# Design review: a minibinder against ribosomal protein uL29

This site on large ribosomal subunit protein uL29 from Katanobacteria poses a mixed chemical problem. Its helices display methionine, isoleucine and leucine among acidic and basic side chains, so a binder must cover nonpolar surface while leaving nearby charges paired or solvated. All structures and outcomes here were computed, and none was measured in an assay.

Target sequence: MELKEIRNKSIEELNETVKDLKKQIEDSMEGIILGKDKNLRKVRAIRKDLARVLTVKNEQEKENSIVKNEEESE

Starting design, a 91-residue minibinder: MSIKEKIEEAIKRLEEVVGGTDDEEYRRYLEKIEMVKNKKANLAELEAAVMDFFIAVAESGEYEKNPKAKEILKILREIVILLIEAIIEKA

The predicted pose of the binder on its target:
């Protein structure tokens, strides 16, 4: 998933993406633990996507928080 | 029990299992997790540290025959899931 693609998502779309990646990482990690899947490349790929989405989500939330603070202080 | 309390309880269980091993690498990863947690880093940074430990244990392959290593993987997965839930649920 490209960073540009992630940055174009709304906060609601980012939240949905996080939930989807959460499900994927849950299943991938469980498969490794159970011995069904030894492919750490999949875990690493999901981890990379999750880290990027969470970074963008945090940035958008910080920007939204700044806007709210200005309105309240004024 | 709050998500934050569940995360802290899971980290405590991780400490107990790691403490039951003589694996210096496991102790180093746990120390990193504790350091990130204690400096009040964002939840994504803590999730990254926890995932680093999961990958290291999984990569070794020892967990298939070592019950303590397998238990560590299970706890680490639980913590990752809780951290992602906490990030989604930010209030």
């Amino acid at each position: 998933m490209e960073l540009k693609e992630i940055r174009n998502k709304s906060i609601e779309e980012l939240n949905e993406t996080v939930k989807d990646l959460k499900k994927q990482i849950e299943d991938s990690m469980e498969g490794i633990i159970l011995g069904k899947d030894k492919n750490l490349r999949k875990v690493r790929a999901i981890r990379k996507d999750l880290a990027r989405v969470l970074t963008v989500k945090n940035e958008q939330e910080k920007e939204n928080s700044i806007v709210k603070n200005e309105e309240e202080s004024e | 029990m709050s998500i934050k309390e569940k995360i802290e309880e899971a980290i405590k269980r991780l400490e107990e299992v790691v403490g039951g091993t003589d694996d210096e690498e496991y102790r180093r990863y746990l120390e990193k997790i504790e350091m990130v947690k204690n400096k009040k880093a964002n939840l994504a940074e803590l999730e990254a540290a926890v995932m680093d430990f999961f990958i290291a244990v999984a990569e070794s392959g020892e967990y298939e025959k070592n019950p303590k290593a397998k238990e560590i993987l299970k706890i680490l997965r639980e913590i990752v899931i809780l951290l992602i839930e906490a990030i989604i649920e930010k209030a």

The binder met the target through helix 3, helix 4 and the loop between them. Each round mutated the best design so far, and only improvements were carried forward. Target residues are labelled as such; all others belong to the binder.

## The connecting loop and the interface edges

Round 1 tried E64D+L73A. Loop residue E64 formed a salt bridge with target K38, and L73 in helix 4 lay against target I33. For this variant, we'd expect weaker binding than the starting design's. A73 still reached target I33, but D64 had no lasting partner, and Y63 lost its hydrogen bond to the backbone of target I32. The shorter acid may have loosened the loop, though neither mutation was tested alone.

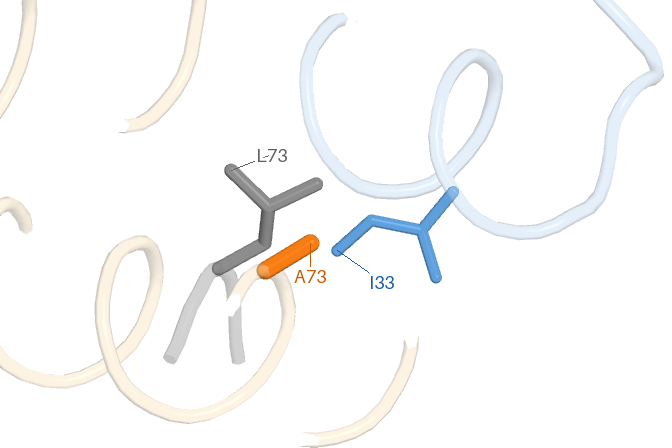
L73A beside target I33, with the old side chain gray, the new one orange and target residues blue. Each close-up shows one of several predicted models, with close polar atoms joined by dashes; the text goes by what most predictions agree on, which may be fewer bonds.

Round 2 made K65R at a loop position with no steady target contact. Relative to the starting design, K65R was predicted to bind about the same. Arginine found no partner either, consistent with a charge-preserving swap outside the contact surface.

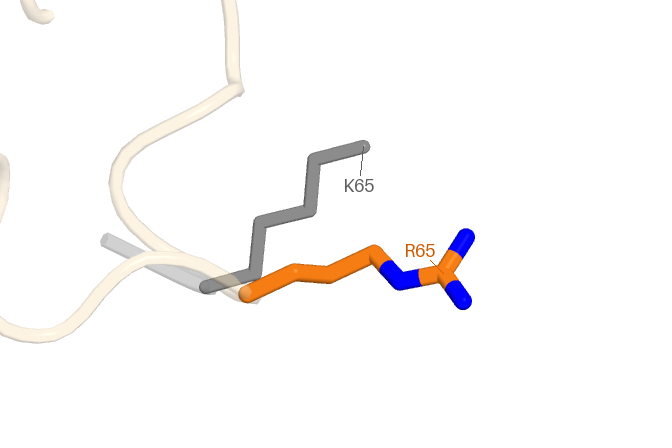
K65R, with no target residue near enough to draw.

Round 3 combined E47Y+Y63H. E47 in helix 3 grazed target L50, while Y63 touched target I32 and I33 and made its backbone hydrogen bond. This variant's computed binding was on par with that of the starting design. H63 preserved the tyrosine's interactions. Y47 hydrogen-bonded to the backbone of target R47 and met target R47, L50, A51 and L54, while A48 lost a backbone hydrogen bond to target R47. The added contacts brought no evident net gain.

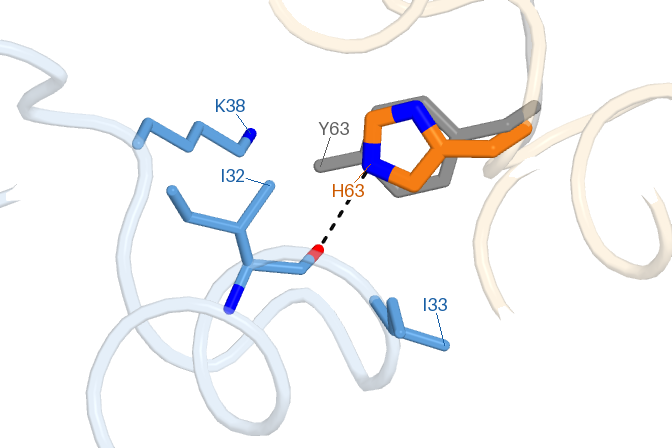
Y63H with target I32, I33 and K38.

Round 4 tested K90R in helix 4, where the lysine only brushed target N58. The mutation was expected to leave the complex essentially unchanged. R90 held no steady contact, suggesting that neither side chain contributed much.

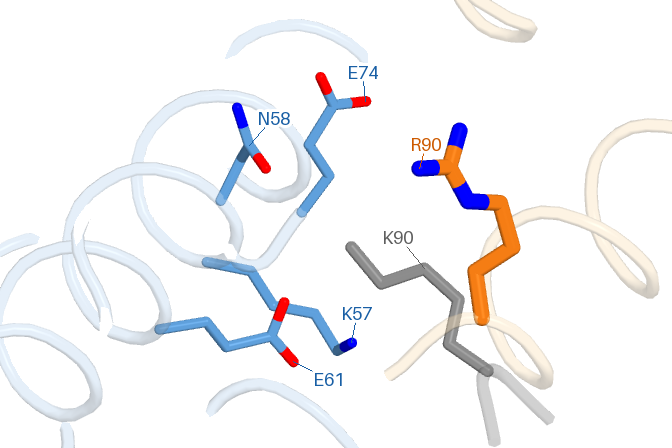
K90R near target K57, N58 and E61.

## Helices 3 and 4 around target M29 and E30

Round 5 introduced R77K in helix 4. R77 lay across target M29, E30 and I33, formed a salt bridge with target E30 and hydrogen-bonded to the backbone of target E26. Our model suggested that R77K had little effect on recognition of the target. Lysine lost the hydrogen bond but kept the packing and salt bridge, so that bond appeared dispensable.

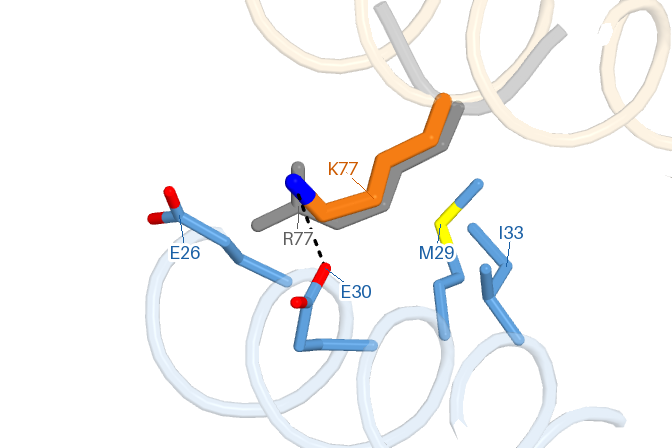
R77K with target E26, M29, E30 and I33.

Round 6 tried M51Q+R77A, changing the same arginine and a helix 3 methionine that touched target I25, M29 and R47. The substitutions reduced predicted affinity. Q51 retained only target R47, and A77 only target M29. Lost nonpolar coverage and the missing salt bridge were both plausible causes.

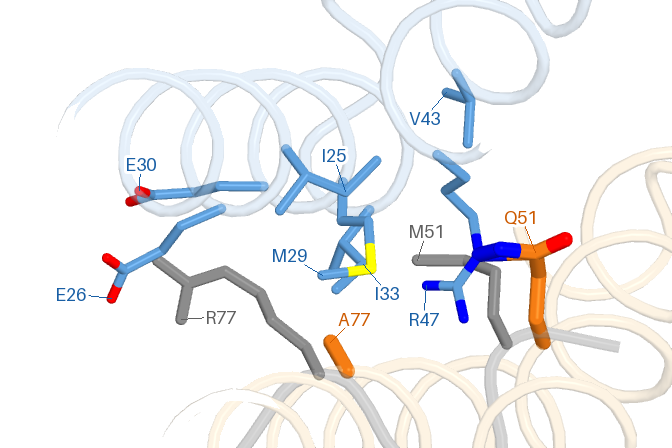
M51Q+R77A with target I25, M29, E30, I33 and R47.

Round 7 made Y63W+R77K, replacing the residues hydrogen-bonded to the backbones of target I32 and E26. For this variant, we'd expect binding on par with the starting design's. Both bonds disappeared, but W63 still covered target I32 and I33, and K77 still paired with target E30. Packing and charge seemed to matter more than these bonds.

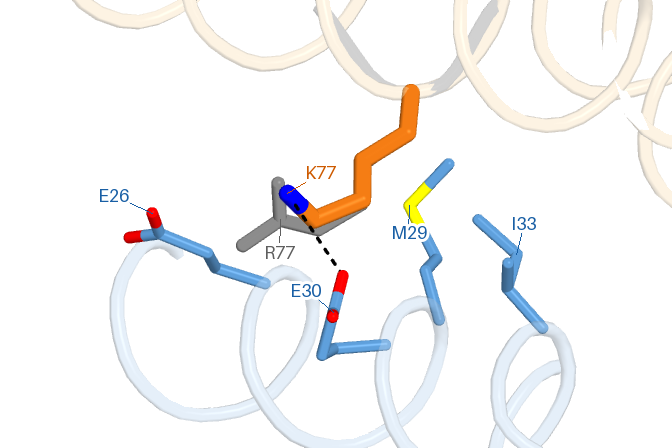
R77K facing target E26, M29, E30 and I33.

Round 8 tested R77F+I81L, altering the partner of target E30 and a helix 4 neighbor that rested on target E26. Relative to the starting design, the pair was predicted to bind worse. L81 kept its contact, and F77 covered target E26, M29, E30 and I33 without a salt bridge or hydrogen bond. Packing alone probably could not replace the positive charge, although I81L may have contributed.

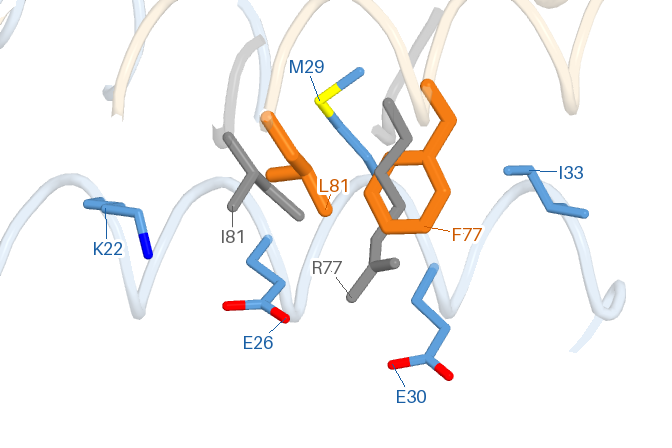
R77F+I81L with target K22, E26, M29, E30 and I33.

Round 9 combined M51I+K74R. M51 touched target I25, M29 and R47, and K74 in helix 4 leaned on target I33. This variant's computed binding was stronger than the starting design's, and it became the best design so far.

The contacts did not explain the gain. I51 touched only target R47, R74 stayed on target I33, and A48 and D52 lost their polar links to target R47. Neither mutation could be credited separately, and both were carried forward.

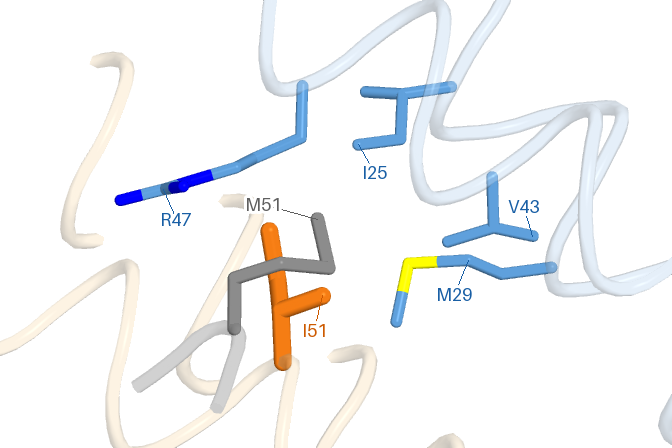
M51I with target I25, M29, V43 and R47.

## Helix 3 against target I32 and L40

Round 10 introduced A58Q, where a small helix 3 side chain sat against target L40. The mutation was expected to weaken the complex greatly compared with the best design so far. Q58 reached target I32 and L40, but Y63 lost its packing against target I32 and I33. The longer side chain probably crowded the tyrosine.

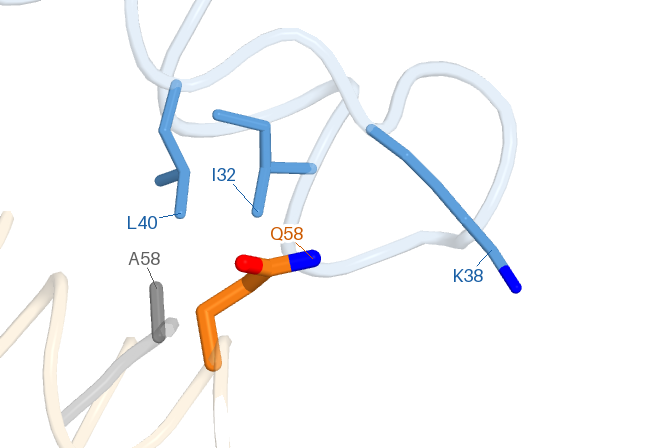
A58Q with target I32, K38 and L40.

Round 11 tried A58L+E64D, changing the residues that met target L40 and K38. Our model suggested that the pair severely hindered recognition. L58 touched target I32 and L40, Y63 again lost its packing, E59 left target L40, and D64 made no salt bridge. Similar disruption with glutamine and leucine pointed to size at position 58 more than polarity, though E64D may have added to the cost.

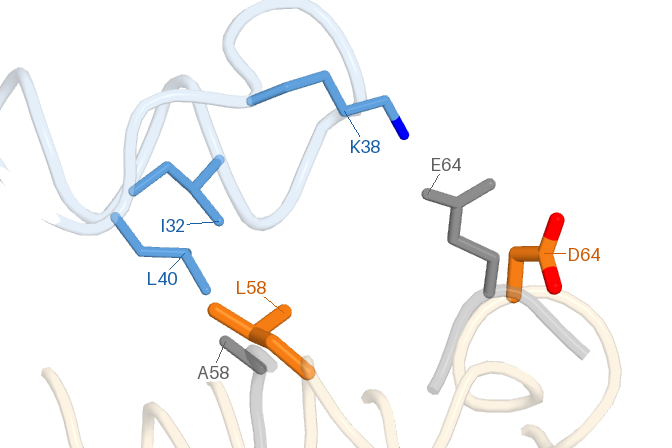
A58L+E64D with target I32, K38 and L40.

Round 12 made F54R+A91K. F54 in helix 3 covered target M29, I32 and I33, while the C-terminal A91 skimmed target K57, N58 and E61. The substitutions sharply reduced predicted affinity. The variant could not be placed reliably on the target, so its contacts were unknown. Putting a charge on a nonpolar patch was a likely cause, but K91 could also have played a part.

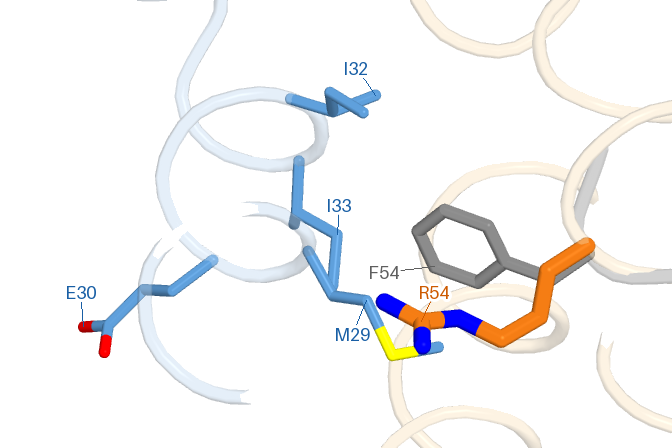
F54R laid onto the earlier design's pose, with target M29, E30, I32 and I33.

## Along helix 4

Round 13 tested R77E+I84A. R77 paired with target E30, and I84 touched target K22 and L50. For this variant, we'd expect weaker binding than that of the best design so far. E77 hydrogen-bonded to the backbone of target E30 but brought like charges together, and A84 no longer reached target L50. Repulsion, lost packing or both could account for the decline.

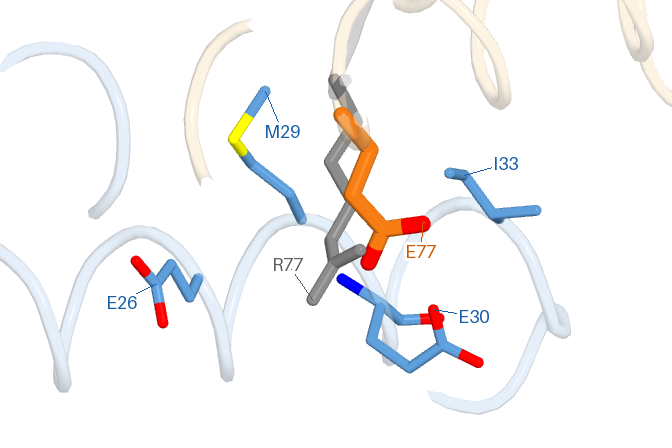
R77E with target E26, M29, E30 and I33.

Round 14 combined R74M+A91L. R74 rested on target I33, and A91 made only glancing contacts. Relative to the best design so far, the pair was predicted to bind about the same. M74 kept the contact with target I33, while L91 merely grazed target N15, K57 and E61. A positive charge at position 74 therefore seemed unnecessary.

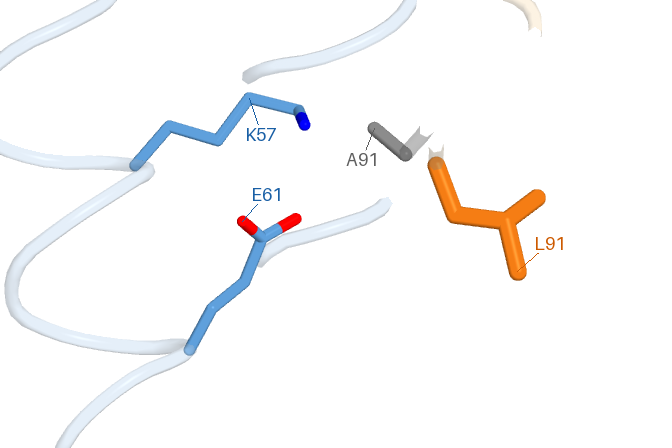
A91L near target K57 and E61, with the old binder laid onto the new pose.

Round 15 tried L73I+R74H at neighboring positions that both touched target I33. Computed binding for this variant was on par with that of the best design so far. Both replacements kept that contact, suggesting that several side-chain shapes could serve here.

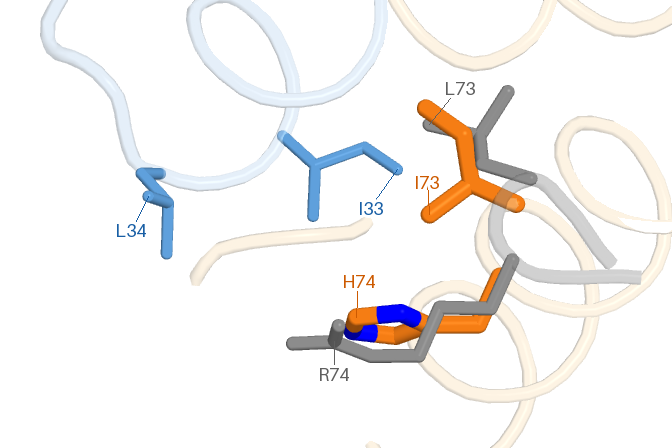
L73I+R74H with target I33 and L34.

## The nonpolar patches and the binder's C-terminus

Round 16 introduced F54Q, replacing the ring that covered target M29, I32 and I33. The mutation was expected to weaken the complex greatly. No reliable bound arrangement emerged. This time the loss traced to position 54 alone, probably because a polar amide could not replace a broad hydrophobic surface.

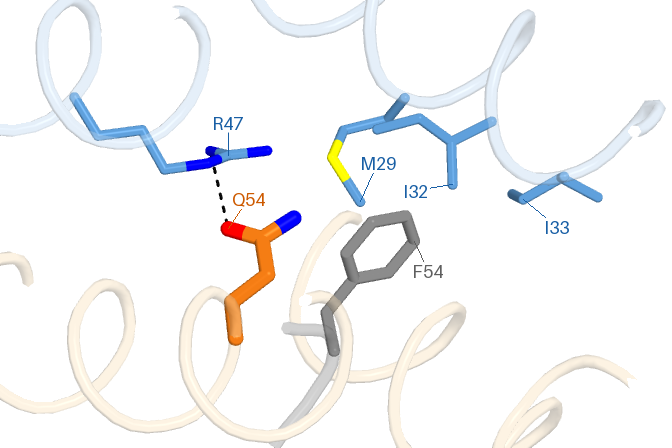
F54Q with target M29, I32, I33 and R47.

Round 17 made A91S, where alanine lightly touched target K57, N58 and E61. Our model suggested that A91S enhanced recognition of the target, and it joined M51I+K74R in the best design so far. S91 formed a hydrogen bond with target K57. A small polar residue apparently suited this charged edge, turning a loose approach into a specific interaction.

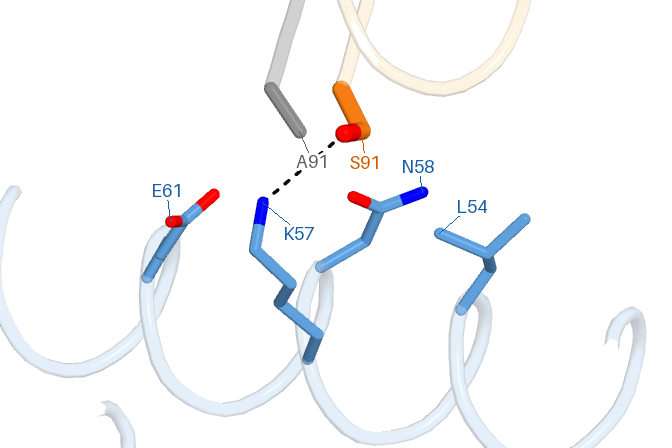
A91S with target L54, K57, N58 and E61.

Round 18 tested E9A+I84L. E9 in helix 1 had no steady target contact, and I84 lay against target K22 and L50. The substitutions reduced predicted affinity. A9 remained unengaged and L84 kept the same partners, but D52 lost a salt bridge with target R44, and E85 stopped packing against target K22. Other contacts formed, including a bridge from D52 to target R47. Leucine may have shifted the fit, but the cause remained unclear.

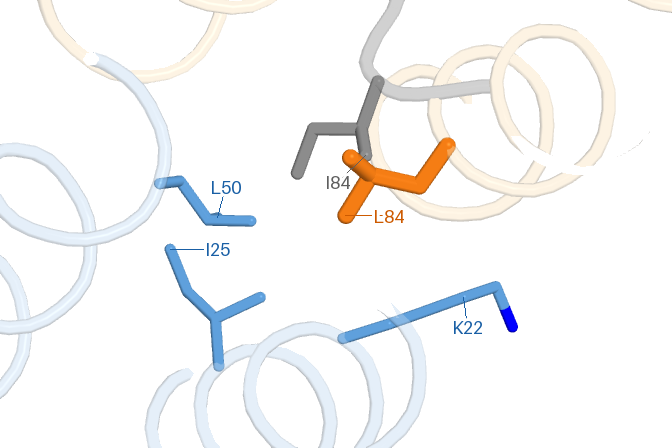
I84L with target K22, I25 and L50.

Round 19 combined F54G+R77W, replacing the ring over target M29, I32 and I33 and the arginine paired with target E30. For this variant, we'd expect far weaker binding than that of the best design so far. G54 had no lasting contact, W77 touched only target M29 and I33, and S91 lost its hydrogen bond. Removing both the ring and the salt bridge was the likely cause, and glycine may also have destabilized helix 3.

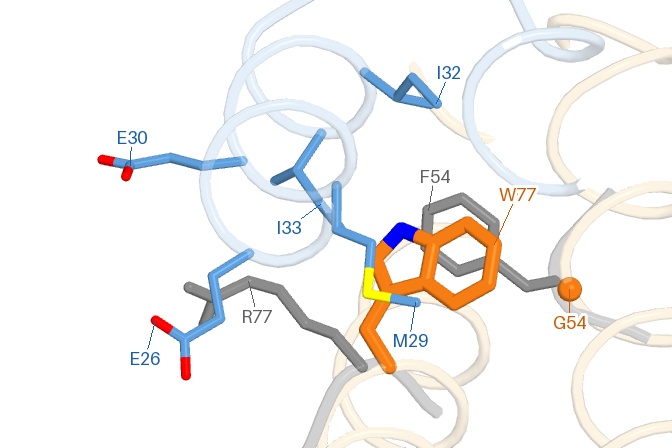
F54G+R77W with target E26, M29, E30, I32 and I33.

## The whole interface

The best design overall came from round 17 and carried M51I+K74R+A91S. Its predicted binding was far better than the starting design's, and its interface was modelled with confidence.

Final sequence: MSIKEKIEEAIKRLEEVVGGTDDEEYRRYLEKIEMVKNKKANLAELEAAVIDFFIAVAESGEYEKNPKAKEILRILREIVILLIEAIIEKS

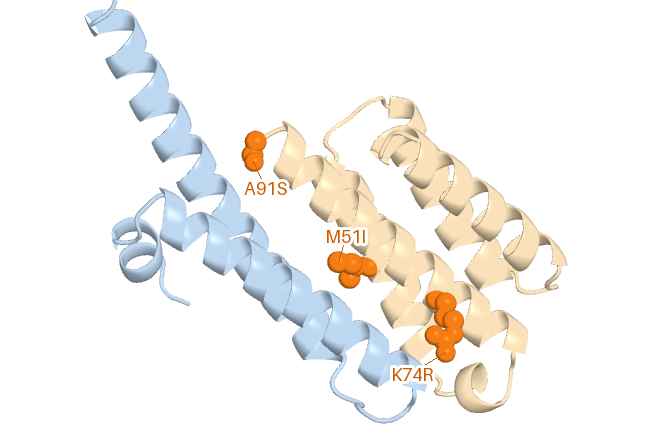
The final complex, with the target pale blue, the binder pale orange and the side chains changed by M51I+K74R+A91S as orange spheres.

The predictions favored a hydrophobic center bordered by matched polar groups. At the center, they favored phenylalanine at position 54 over target M29, I32 and I33, and a small alanine at 58 that left room for a ring at 63. Around it, they favored arginine or lysine at 77 beside target E30, and serine at 91 for a hydrogen bond to target K57.

Paired mutations gave less direct support to glutamate at 64 reaching target K38, isoleucine at 84 against target K22 and L50, and I51 together with R74. Although R74 also bridged to target E30 in the final model, that position tolerated other side chains, as did 47, 63, 65 and 90.

The predictions argued against a polar residue or glycine at 54, added bulk at 58 and, less certainly, a shorter acid at 64 or a neutral or acidic residue at 77. They also gave no reason to add contacts at the expense of a neighbor's packing.